# Mutational analysis of a nanobody designed against ENPP4

The target is human ENPP4 (UniProt Q9Y6X5): LPPKLLLVSFDGFRADYLKNYEFPHLQNFIKEGVLVEHVKNVFITKTFPNHYSIVTGLYEESHGIVANSMYDAVTKKHFSDSNDKDPFWWNEAVPIWVTNQLQENRSSAAAMWPGTDVPIHDTISSYFMNYNSSVSFEERLNNITMWLNNSNPPVTFATLYWEEPDASGHKYGPEDKENMSRVLKKIDDLIGDLVQRLKMLGLWENLNVIITSDHGMTQCSQDRLINLDSCIDHSYYTLIDLSPVAAILPKINRTEVYNKLKNCSPHMNVYLKEDIPNRFYYQHNDRIQPIILVADEGWTIVLNESSQKLGDHGYDNSLPSMHPFLAAHGPAFHKGYKHSTINIVDIYPMMCHILGLKPHPNNGTFGHTKCLLVDQWCI

The starting binder is a nanobody, numbered sequentially along its chain: EVQLVESGGGVVQPGRSLRLSCAASGFTVSSNWMGWVRQAPGKGLEWIGDIYSGGSRFYNPSLKSLVTISRDDSTNTLYLQMNSLRAEDTAIYYCATGTDYYSYGFDYWGKGTLVTVSS

Here is the predicted structure of the unmutated complex.
């Protein structure tokens, strides 16, 4: 009878999609559970960093996954979404599935959640899928439910990741009502199938389910480009990441590179690493480059070329367009309760509480989420 | 009133194929999950597979290479295609549904249709 938790992420699901589109299946899920209308995510508002923040409760500077593209000058290692398997990158924190499966008579399962196909501290998820975006949601769900239902020791913590609506948000932009309506309708159908499958298998009554996301999406435009080549020659720096937060490794004196960039565009902030605003909690890691460029919302940093994206994310985490939502259902959660806001790092200590795990030191605040839980006083 | 009527059963030779139909009334086949279950003589119920409102399909692993579930929303009908039939596939085949969000398992069952696989 150990508590069980399934954590589901639909990548790029902007919080206000819930107000602007119809979700009959998700609304039924919420009606019988809880909703957090806005989750304030971590800066930068990118996929790998925010997924790792959910499962570690840490800011990016603390868990070490500071962007989707990273470079380590000492080891000469590169990280990208196609080159993410070296444990070196992930080992600065301990994700919840590692802590969970090291308990007696517990295992963890994962269907595509970032990092779950990597051995972190020499420990890989007990059951996992190697990442492959071509694997259908049905197959991911089948594997997760099979593992939840048939494993010894039992799977008590499971994760499920899906690439939409992020992929379509980039392609069409969040303001394309016709295309986004079709995409979001399909996602609601998948949520319906998830809930129905859990009910059919007899898992629904005793499984806690969190449906959340890593970030939102904002509209981009060919009219809002920042041409980096017009401001600085390529020879003066190595480009580690480009947009909307560019990571710049100077090849010459850093102050000289900074001075060439600081007046490049009124729609971009240029920071020396030590001058990055404290509210970002994005400074104290060697993987953060000496200069970063932060575009204003909806602006795209390019290298003398047009952008193909009509939507993007990665911007300042104070922007409502960057915020996802969180919904949850299960024996640990109230029924029909709505909460306005939590921080994405608060999810980790809440999950640890539900699973009876001792959290590692983290940046989350359990008090922010205790009103969601039936076993807590909400004062 | 929820009703489920199976048809298409009968006597077939081993190695042949058969398609069973389930006509639904009183609800829409795509409104929740539906499935097929069989009962061989003197045996318990054996789950064959399900189809969910969003179109996802899941099968008993021992049968998945032999069966396909589909539906036609315009005729409100659920189908079970069975291939390479064997004598052990002789059973009464039931169509079943959970009809709304609050259902667990199958709330309503048809009366079944007999399939006999015999040379």
């Amino acid at each position: 009878l150990p508590p069980k938790l399934l954590l589901v992420s639909f990548d790029g699901f902007r919080a206000d999609y819930l107000k602007n589109y119809e979700f009959p299946h998700l609304q039924n899920f919420i009606k019988e559970g809880v909703l957090v209308e806005h989750v304030k995510n971590v800066f930068i508002t990118k996929t790998f960093p925010n997924h790792y923040s959910i499962v570690t409760g840490l800011y990016e500077e603390s868990h070490g996954i500071v962007a989707n593209s990273m470079y380590d000058a000492v080891t000469k290692k590169h990280f990208s979404d196609s080159n993410d398997k070296d444990p070196f990158w992930w080992n600065e924190a301990v994700p919840i599935w590692v802590t969970n499966q090291l308990q007696e008579n517990r295992s963890s399962a994962a269907a595509m959640w970032p990092g779950t196909d990597v051995p972190i501290h020499d420990t890989i998820s007990s059951y996992f899928m190697n990442y492959n975006s071509s694997v259908s949601f049905e197959e991911r769900l089948n594997n997760i439910t099979m593992w939840l239902n048939n494993s010894n020791p039992p799977v008590t913590f499971a994760t499920l990741y899906w690439e939409e609506p992020d992929a379509s948000g980039h392609k069409y932009g969040p303001e394309d009502k016709e295309n986004m309506s079709r995409v979001l309708k399909k996602i609601d159908d998948l949520i319906g199938d998830l809930v129905q499958r859990l009910k059919m298998l007899g898992l629904w009554e005793n499984l806690n389910v969190i449906i959340t996301s890593d970030h939102g999406m904002t509209q981009c435009s060919q009219d809002r480009l920042i041409n980096l080549d017009s401001c600085i020659d390529h020879s003066y720096y190595t480009l580690i990441d480009l947009s909307p937060v560019a990571a710049i490794l100077p090849k010459i004196n850093r102050t000289e590179v900074y001075n060439k960039l600081k007046n490049c565009s009124p729609h971009m902030n240029v920071y020396l690493k030590e001058d990055i605003p404290n509210r970002f909690y994005y400074q104290h890691n060697d993987r953060i480059q000496p200069i970063i460029l932060v575009a204003d919302e909806g602006w795209t940093i390019v290298l003398n070329e047009s952008s193909q994206k009509l939507g993007d994310h990665g911007y300042d985490n104070s922007l409502p367009s960057m915020h996802p939502f969180l919904a949850a259902h299960g024996p640990a959660f109230h029924k029909g309760y709505k909460h306005s806001t939590i921080n994405i790092v608060d999810i980790y200590p809440m999950m640890c509480h539900i699973l009876g795990l001792k959290p590692h030191p983290n940046n989350g605040t359990f008090g922010h989420t205790k009103c969601l839980l039936v076993d807590q006083w909400c004062i | 009133e929820v009703q489920l009527v199976e048809s298409g059963g009968g006597v077939v030779q081993p190695g042949r194929s058969l398609r069973l139909s389930c006509a639904a009334s009183g609800f829409t086949v795509s409104s929740n999950w539906m499935g097929w279950v069989r009962q061989a003589p003197g045996k318990g119920l054996e789950w064959i597979g399900d189809i969910y409102s969003g179109g996802s399909r899941f099968y008993n692993p021992s049968l998945k290479s032999l069966v396909t579930i589909s539906r036609d929303d315009s005729t409100n009908t659920l189908y079970l295609q069975m291939n390479s039939l064997r004598a052990e596939d002789t059973a009464i085949y039931y169509c079943a549904t959970g009809t709304d969000y609050y259902s667990y398992g199958f709330d309503y069952w048809g009366k079944g249709t007999l399939v006999t696989v015999s040379s």

All structures and effects on binding described here are computed predictions, and none has been measured.

(1) The first variant carries T99K, Y101F and Y102E in CDR3. In the starting design, binder T99 has no stable contact, Y101 rests on target N28 and E32 and makes a backbone hydrogen bond to target K199, and Y102 hydrogen-bonds to target E32. The variant is probably inferior by the score and is set aside. The binder shifts, placing F101 against target H25 and Q196 and E102 in a salt bridge with target K199, which binder W33 no longer touches. The new charge pair may not repay the lost contacts.

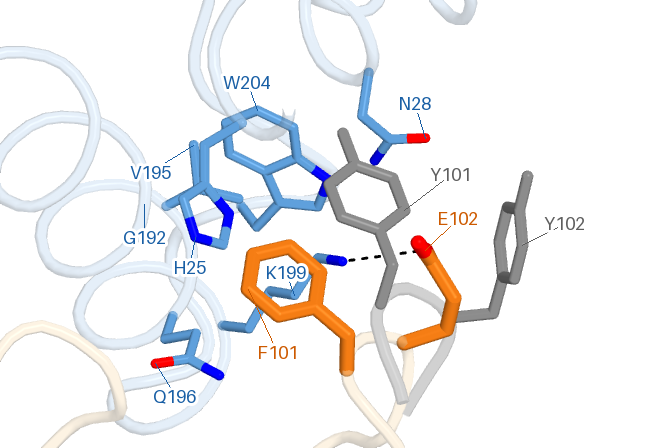
Y101F and Y102E near target H25, N28, Q196 and K199, with old side chains in gray, new ones in orange and target residues in blue. Dashes in these pictures mark polar contacts in a single prediction; the discussion ignores those that don't recur across predictions.

(2) T99K, G105A and Y108I alter CDR3 residues of which only G105 reaches the target, grazing its K199 and M200. This variant ranks lower, so the starting sequence remains the working design. None of the new residues makes a lasting contact. Binder G55 and R57 gain bonds to target D193 and E138, respectively, but binder D50 loses its salt bridge to target R197, and W33 and Y52 of the binder lose some packing. The effect appears to be indirect.

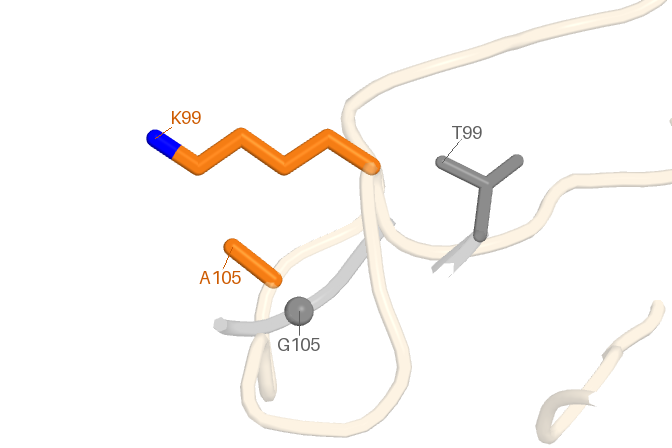
G105A and T99K, with the old binder superposed on the new pose and no target residue near enough to draw.

(3) T99K, G105A and Y108I now appear together with G98P and Y104L. Binder G98 has no stable contact, while Y104 lies against target K199, W204 and E205 and hydrogen-bonds to the last. The modelled interface improves, and all five mutations enter the working design. In a shifted pose, L104 sits on target K199 and M200, and the backbone of binder residues 53–55 gains hydrogen bonds to target D193 and K186, although two polar links to target R197 disappear. Comparison with variant 2 points to G98P, Y104L or both. Leucine plausibly suits the methionine and the aliphatic stem of the lysine, and proline may restrain the loop.

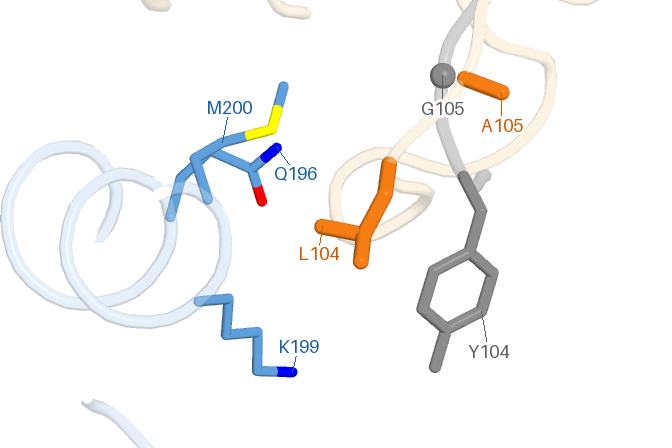
Y104L and G105A beside target Q196, K199 and M200, with the old binder superposed on the new pose.

(4) P98G is paired with Y101L. Binder P98 has no persistent partner, whereas Y101 now meets target H25, G192 and Q196 and hydrogen-bonds to the G192 backbone. The pair proves inferior by the score and is dropped. L101 only brushes target H25 and Q196, and binder Y102 loses its hydrogen bond to H25. Leucine lacks tyrosine's reach and hydroxyl, a likely cost, although P98G may contribute.

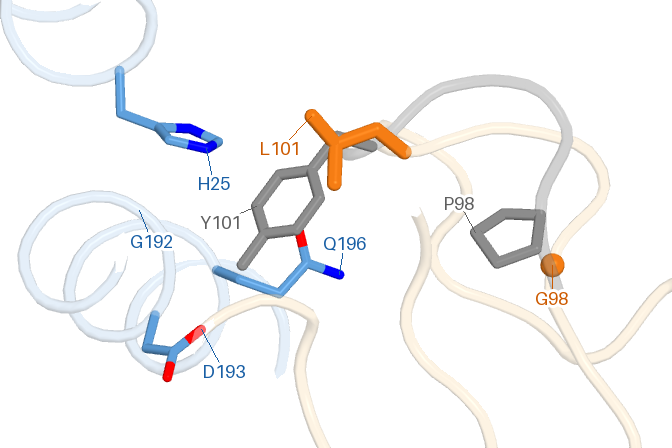
Y101L and P98G with target H25, G192, D193 and Q196.

(5) P98G is next combined with S53V in CDR2, where the serine's backbone hydrogen-bonds to target D193. The variant ranks far lower and is not retained. No reliable pose emerges, so contacts cannot explain the result. A β-branched valine may fit the CDR2 turn poorly, but its effect is not separated from that of P98G.

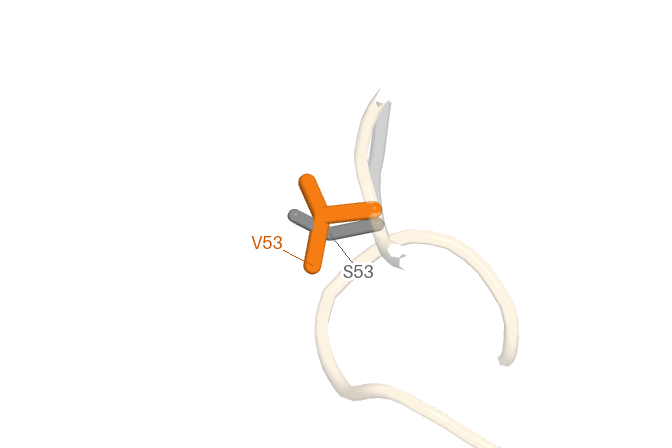
S53V, with the old binder superposed on the new pose and no target residue near enough to draw.

(6) S53Y replaces the same D193-bonded serine, and G35S changes a CDR1 residue with no regular target contact. The modelled interface deteriorates, leaving the working design unchanged. Y53 keeps the backbone bond and spreads over target H25, D189, G192 and Q196, while binder Y101 loses its hold on H25 and G192. The two tyrosines may compete for one patch, or G35S may carry its own cost.

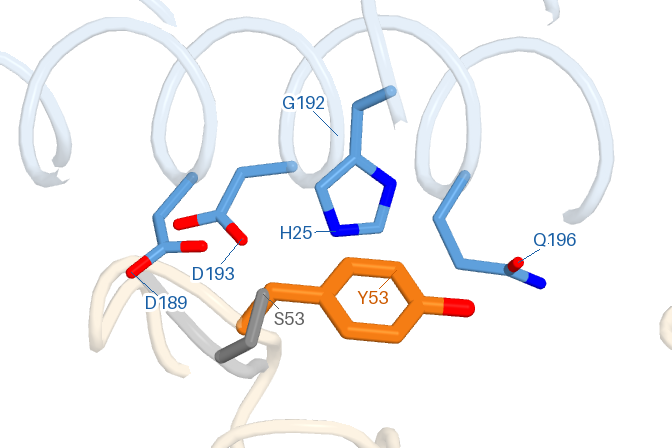
S53Y among target H25, D189, G192, D193 and Q196.

(7) Here S53Y comes with Y102S, which removes a ring that contacts target H25, V195, Q196 and K199 and hydrogen-bonds to H25. The variant is slightly superior by the score and becomes the working design. Y53 lies on target H25, G192 and Q196, retains the D193 bond and adds a hydrogen bond to Q196, while S102 makes no lasting contact. The contrast with variant 6 could reflect less crowding around target H25 or the retention of binder G35.

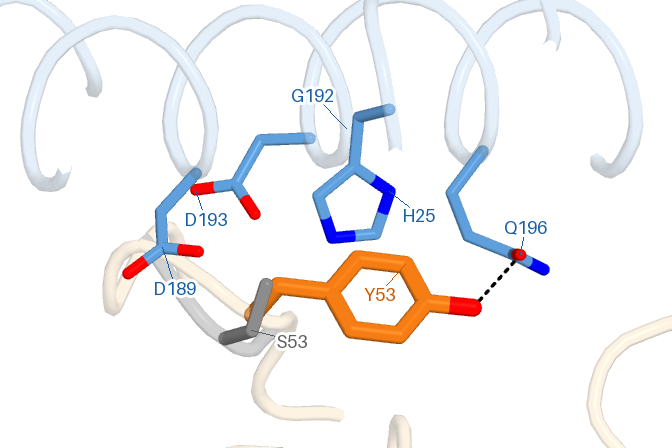
S53Y with target H25, D189, G192, D193 and Q196.

(8) Y52K, G54E and S56K place three charges in CDR2. Binder Y52 lies across target D193, Q196 and R197, the G54 backbone bonds to target K186 and D193, and S56 touches target E138 and bonds to D193 through both backbone and side chain. By the score the result is far inferior, and it is discarded. The binder cannot be placed with confidence. Long charged side chains probably disrupt the close fit around target D193, though no single mutation can be blamed.

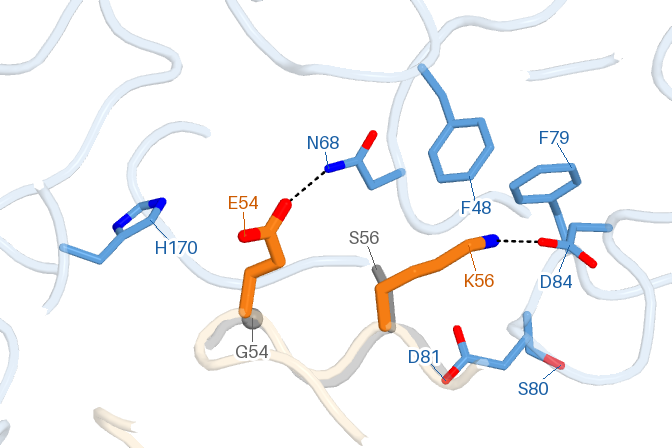
S56K and G54E near target F79, S80, D81 and D84, with the old binder superposed on the new pose.

(9) Y52R and G54H replace two of the same residues facing target D193, and Y101S removes a tyrosine that touches and hydrogen-bonds to target H25. This combination ranks far below the working design, which stands. Again the pose is too uncertain to interpret. Variants 8 and 9 both remove binder Y52 and G54, suggesting that the ring, the glycine's backbone freedom or both matter.

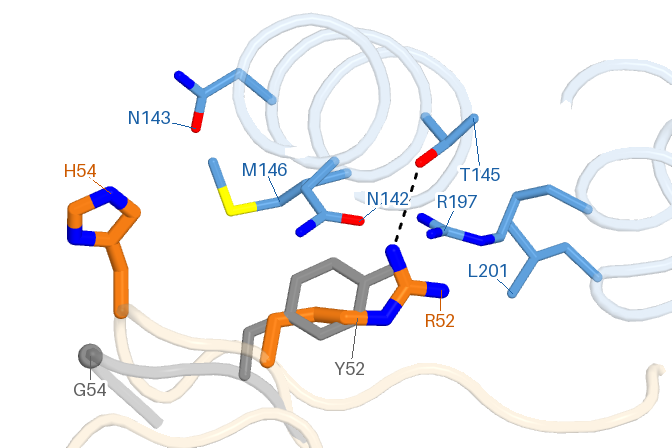
Y52R and G54H near target N142, M146, R197 and L201, with the old binder superposed on the new pose.

(10) Y53A removes the ring lying on target H25, G192 and Q196, while P98G and S102Y revert two binder residues that lack stable contacts. The modelled interface deteriorates sharply, and none of the mutations is kept. The pose moves, and A53 scarcely reaches target D193, although Y102 regains target H25, V195 and K199. Tyrosine at binder position 102 apparently cannot offset the losses at 53, at least alongside P98G.

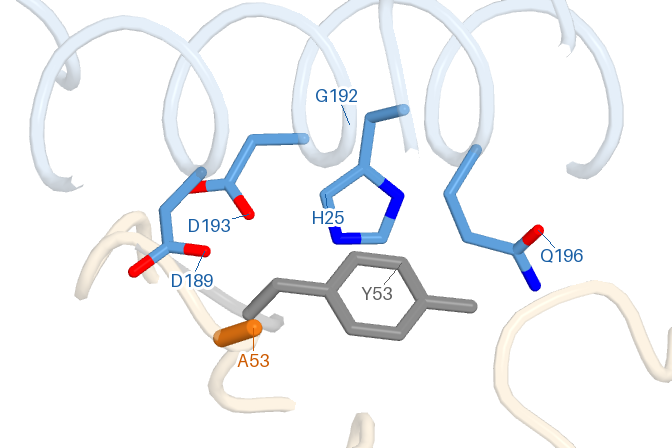
Y53A with target H25, D189, G192, D193 and Q196.

(11) T97K, P98G, S102E and L104I all fall in CDR3. Of the old residues, only L104 consistently touches the target, at its K199 and M200. The variant ranks slightly higher and is adopted as the working design. I104 preserves both contacts, E102 forms a salt bridge with target K199, and binder Y101 gains packing against target N28. Binder K97 and G98 have no stable partners. The charge pair is a plausible contributor, but it is not isolated and was not sufficient in variant 1. Proline at position 98 is evidently dispensable in this setting.

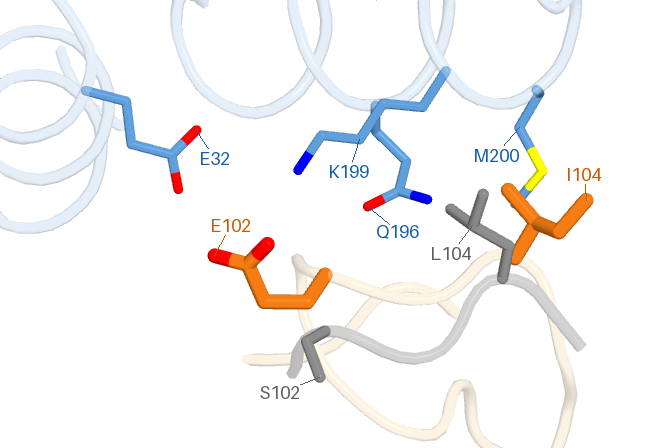
L104I and S102E with target E32, Q196, K199 and M200.

(12) G35S, at a site without target contacts, accompanies S103Y, which replaces a serine whose backbone bonds to target Q196. The result is inferior by the score and is not carried forward. Y103 reaches target K199, W204 and E205 and hydrogen-bonds to E205, much as binder Y104 originally did. However, binder I104 loses target K199, and binder Y53 loses target Q196. The new contacts may come at the expense of more useful ones, with the share of G35S unresolved.

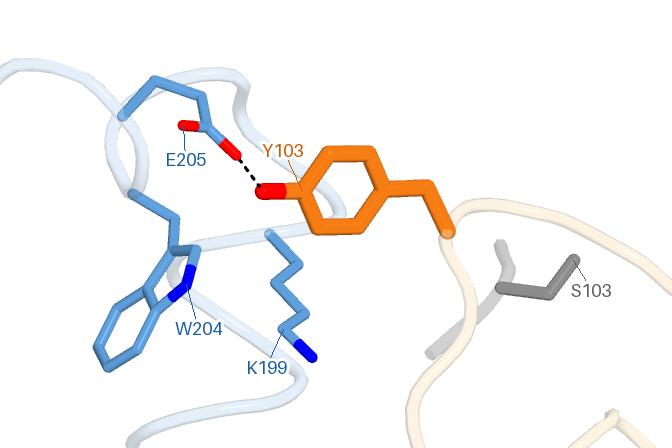
S103Y beside target K199, W204 and E205.

(13) S31Y and G35S change two CDR1 residues, neither in regular contact with the target. The working design is retained, as this variant ranks lower. Y31 merely grazes target K185, and binder Y53 again loses its packing and hydrogen bond with target Q196. The recurrence hints that serine at position 35 disturbs CDR2 indirectly.

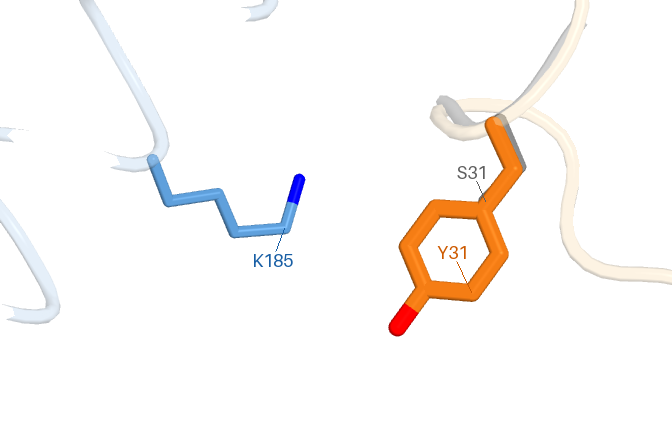
S31Y with target K185.

(14) The single mutation Y52M replaces the ring that spans target D193, Q196 and R197. The modelled interface deteriorates, and tyrosine stays. M52 still meets target D193 and Q196 but exchanges R197 for M200. Binder Y53 loses target Q196 and binder G55 its bond to target D193, although binder R57 gains a backbone bond to target N142. The cost here belongs to one mutation, and a likely explanation is that the rigid ring seats the loop better than flexible methionine does.

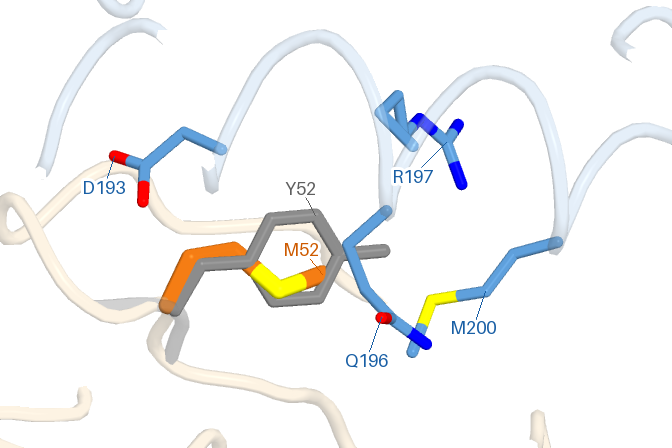
Y52M with target D193, Q196, R197 and M200.

(15) G35S is combined with G55R, which replaces a glycine whose backbone hydrogen-bonds to target D193. The variant probably ranks lower and is not adopted. The pose shifts, leaving R55 in only marginal contact with target E138 and D193. Binder Y53 loses its hydrogen bond to target Q196, and binder R57 its packing on E138. Glycine may suit this turn better, although G35S again confounds the comparison.

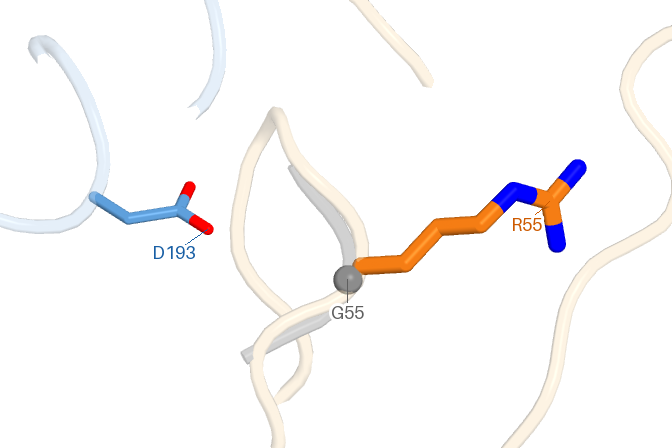
G55R beside target D193.

The best design overall is variant 11: EVQLVESGGGVVQPGRSLRLSCAASGFTVSSNWMGWVRQAPGKGLEWIGDIYYGGSRFYNPSLKSLVTISRDDSTNTLYLQMNSLRAEDTAIYYCAKGKDYESIAFDIWGKGTLVTVSS

It differs from the start by S53Y, T97K, T99K, Y102E, Y104I, G105A and Y108I. It ranks far above the starting design, and its interface is predicted with moderate confidence.

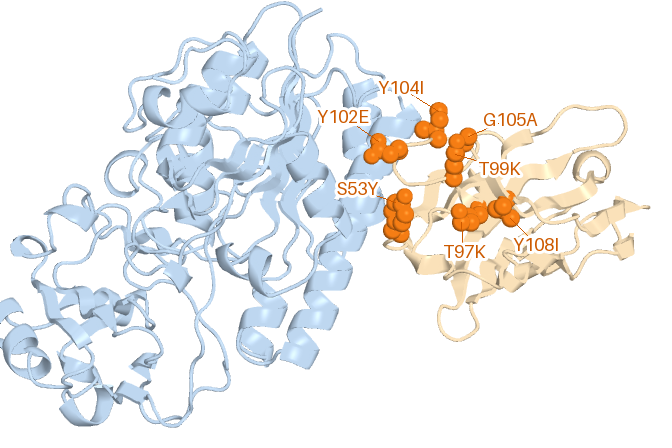
The final complex, with the target in pale blue, the binder in pale orange and side chains that differ from the start as orange spheres.

The predictions favor a binder whose CDR2 fits closely against the target helix bearing D193, Q196 and R197. Tyrosine at binder position 52 has the most direct support. A second tyrosine at 53 covers target H25, D189, G192 and Q196, and the small residues G54, G55 and S56 supply backbone hydrogen bonds to target D193. Around this core, binder R57 pairs with target E138, binder F58 rests on target L141, N142 and R197, and binder W33 on target Q196 and M200, although these three binder positions are never varied.

In CDR3, the favored arrangement has tyrosine at 101 against target N28, an acidic residue at 102 facing target K199, serine at 103 with its backbone bonded to target Q196, and leucine or isoleucine at 104 on target K199 and M200. These preferences come from combined mutations and are correspondingly less certain.

The predictions disfavor replacing binder Y52 or Y101, placing bulky or charged residues at 54–56, and adding peripheral aromatic contacts while the hold on target Q196 is lost. Variants with valine or alanine at 53, or serine at 35, also fare poorly, although none of these substitutions is tested alone.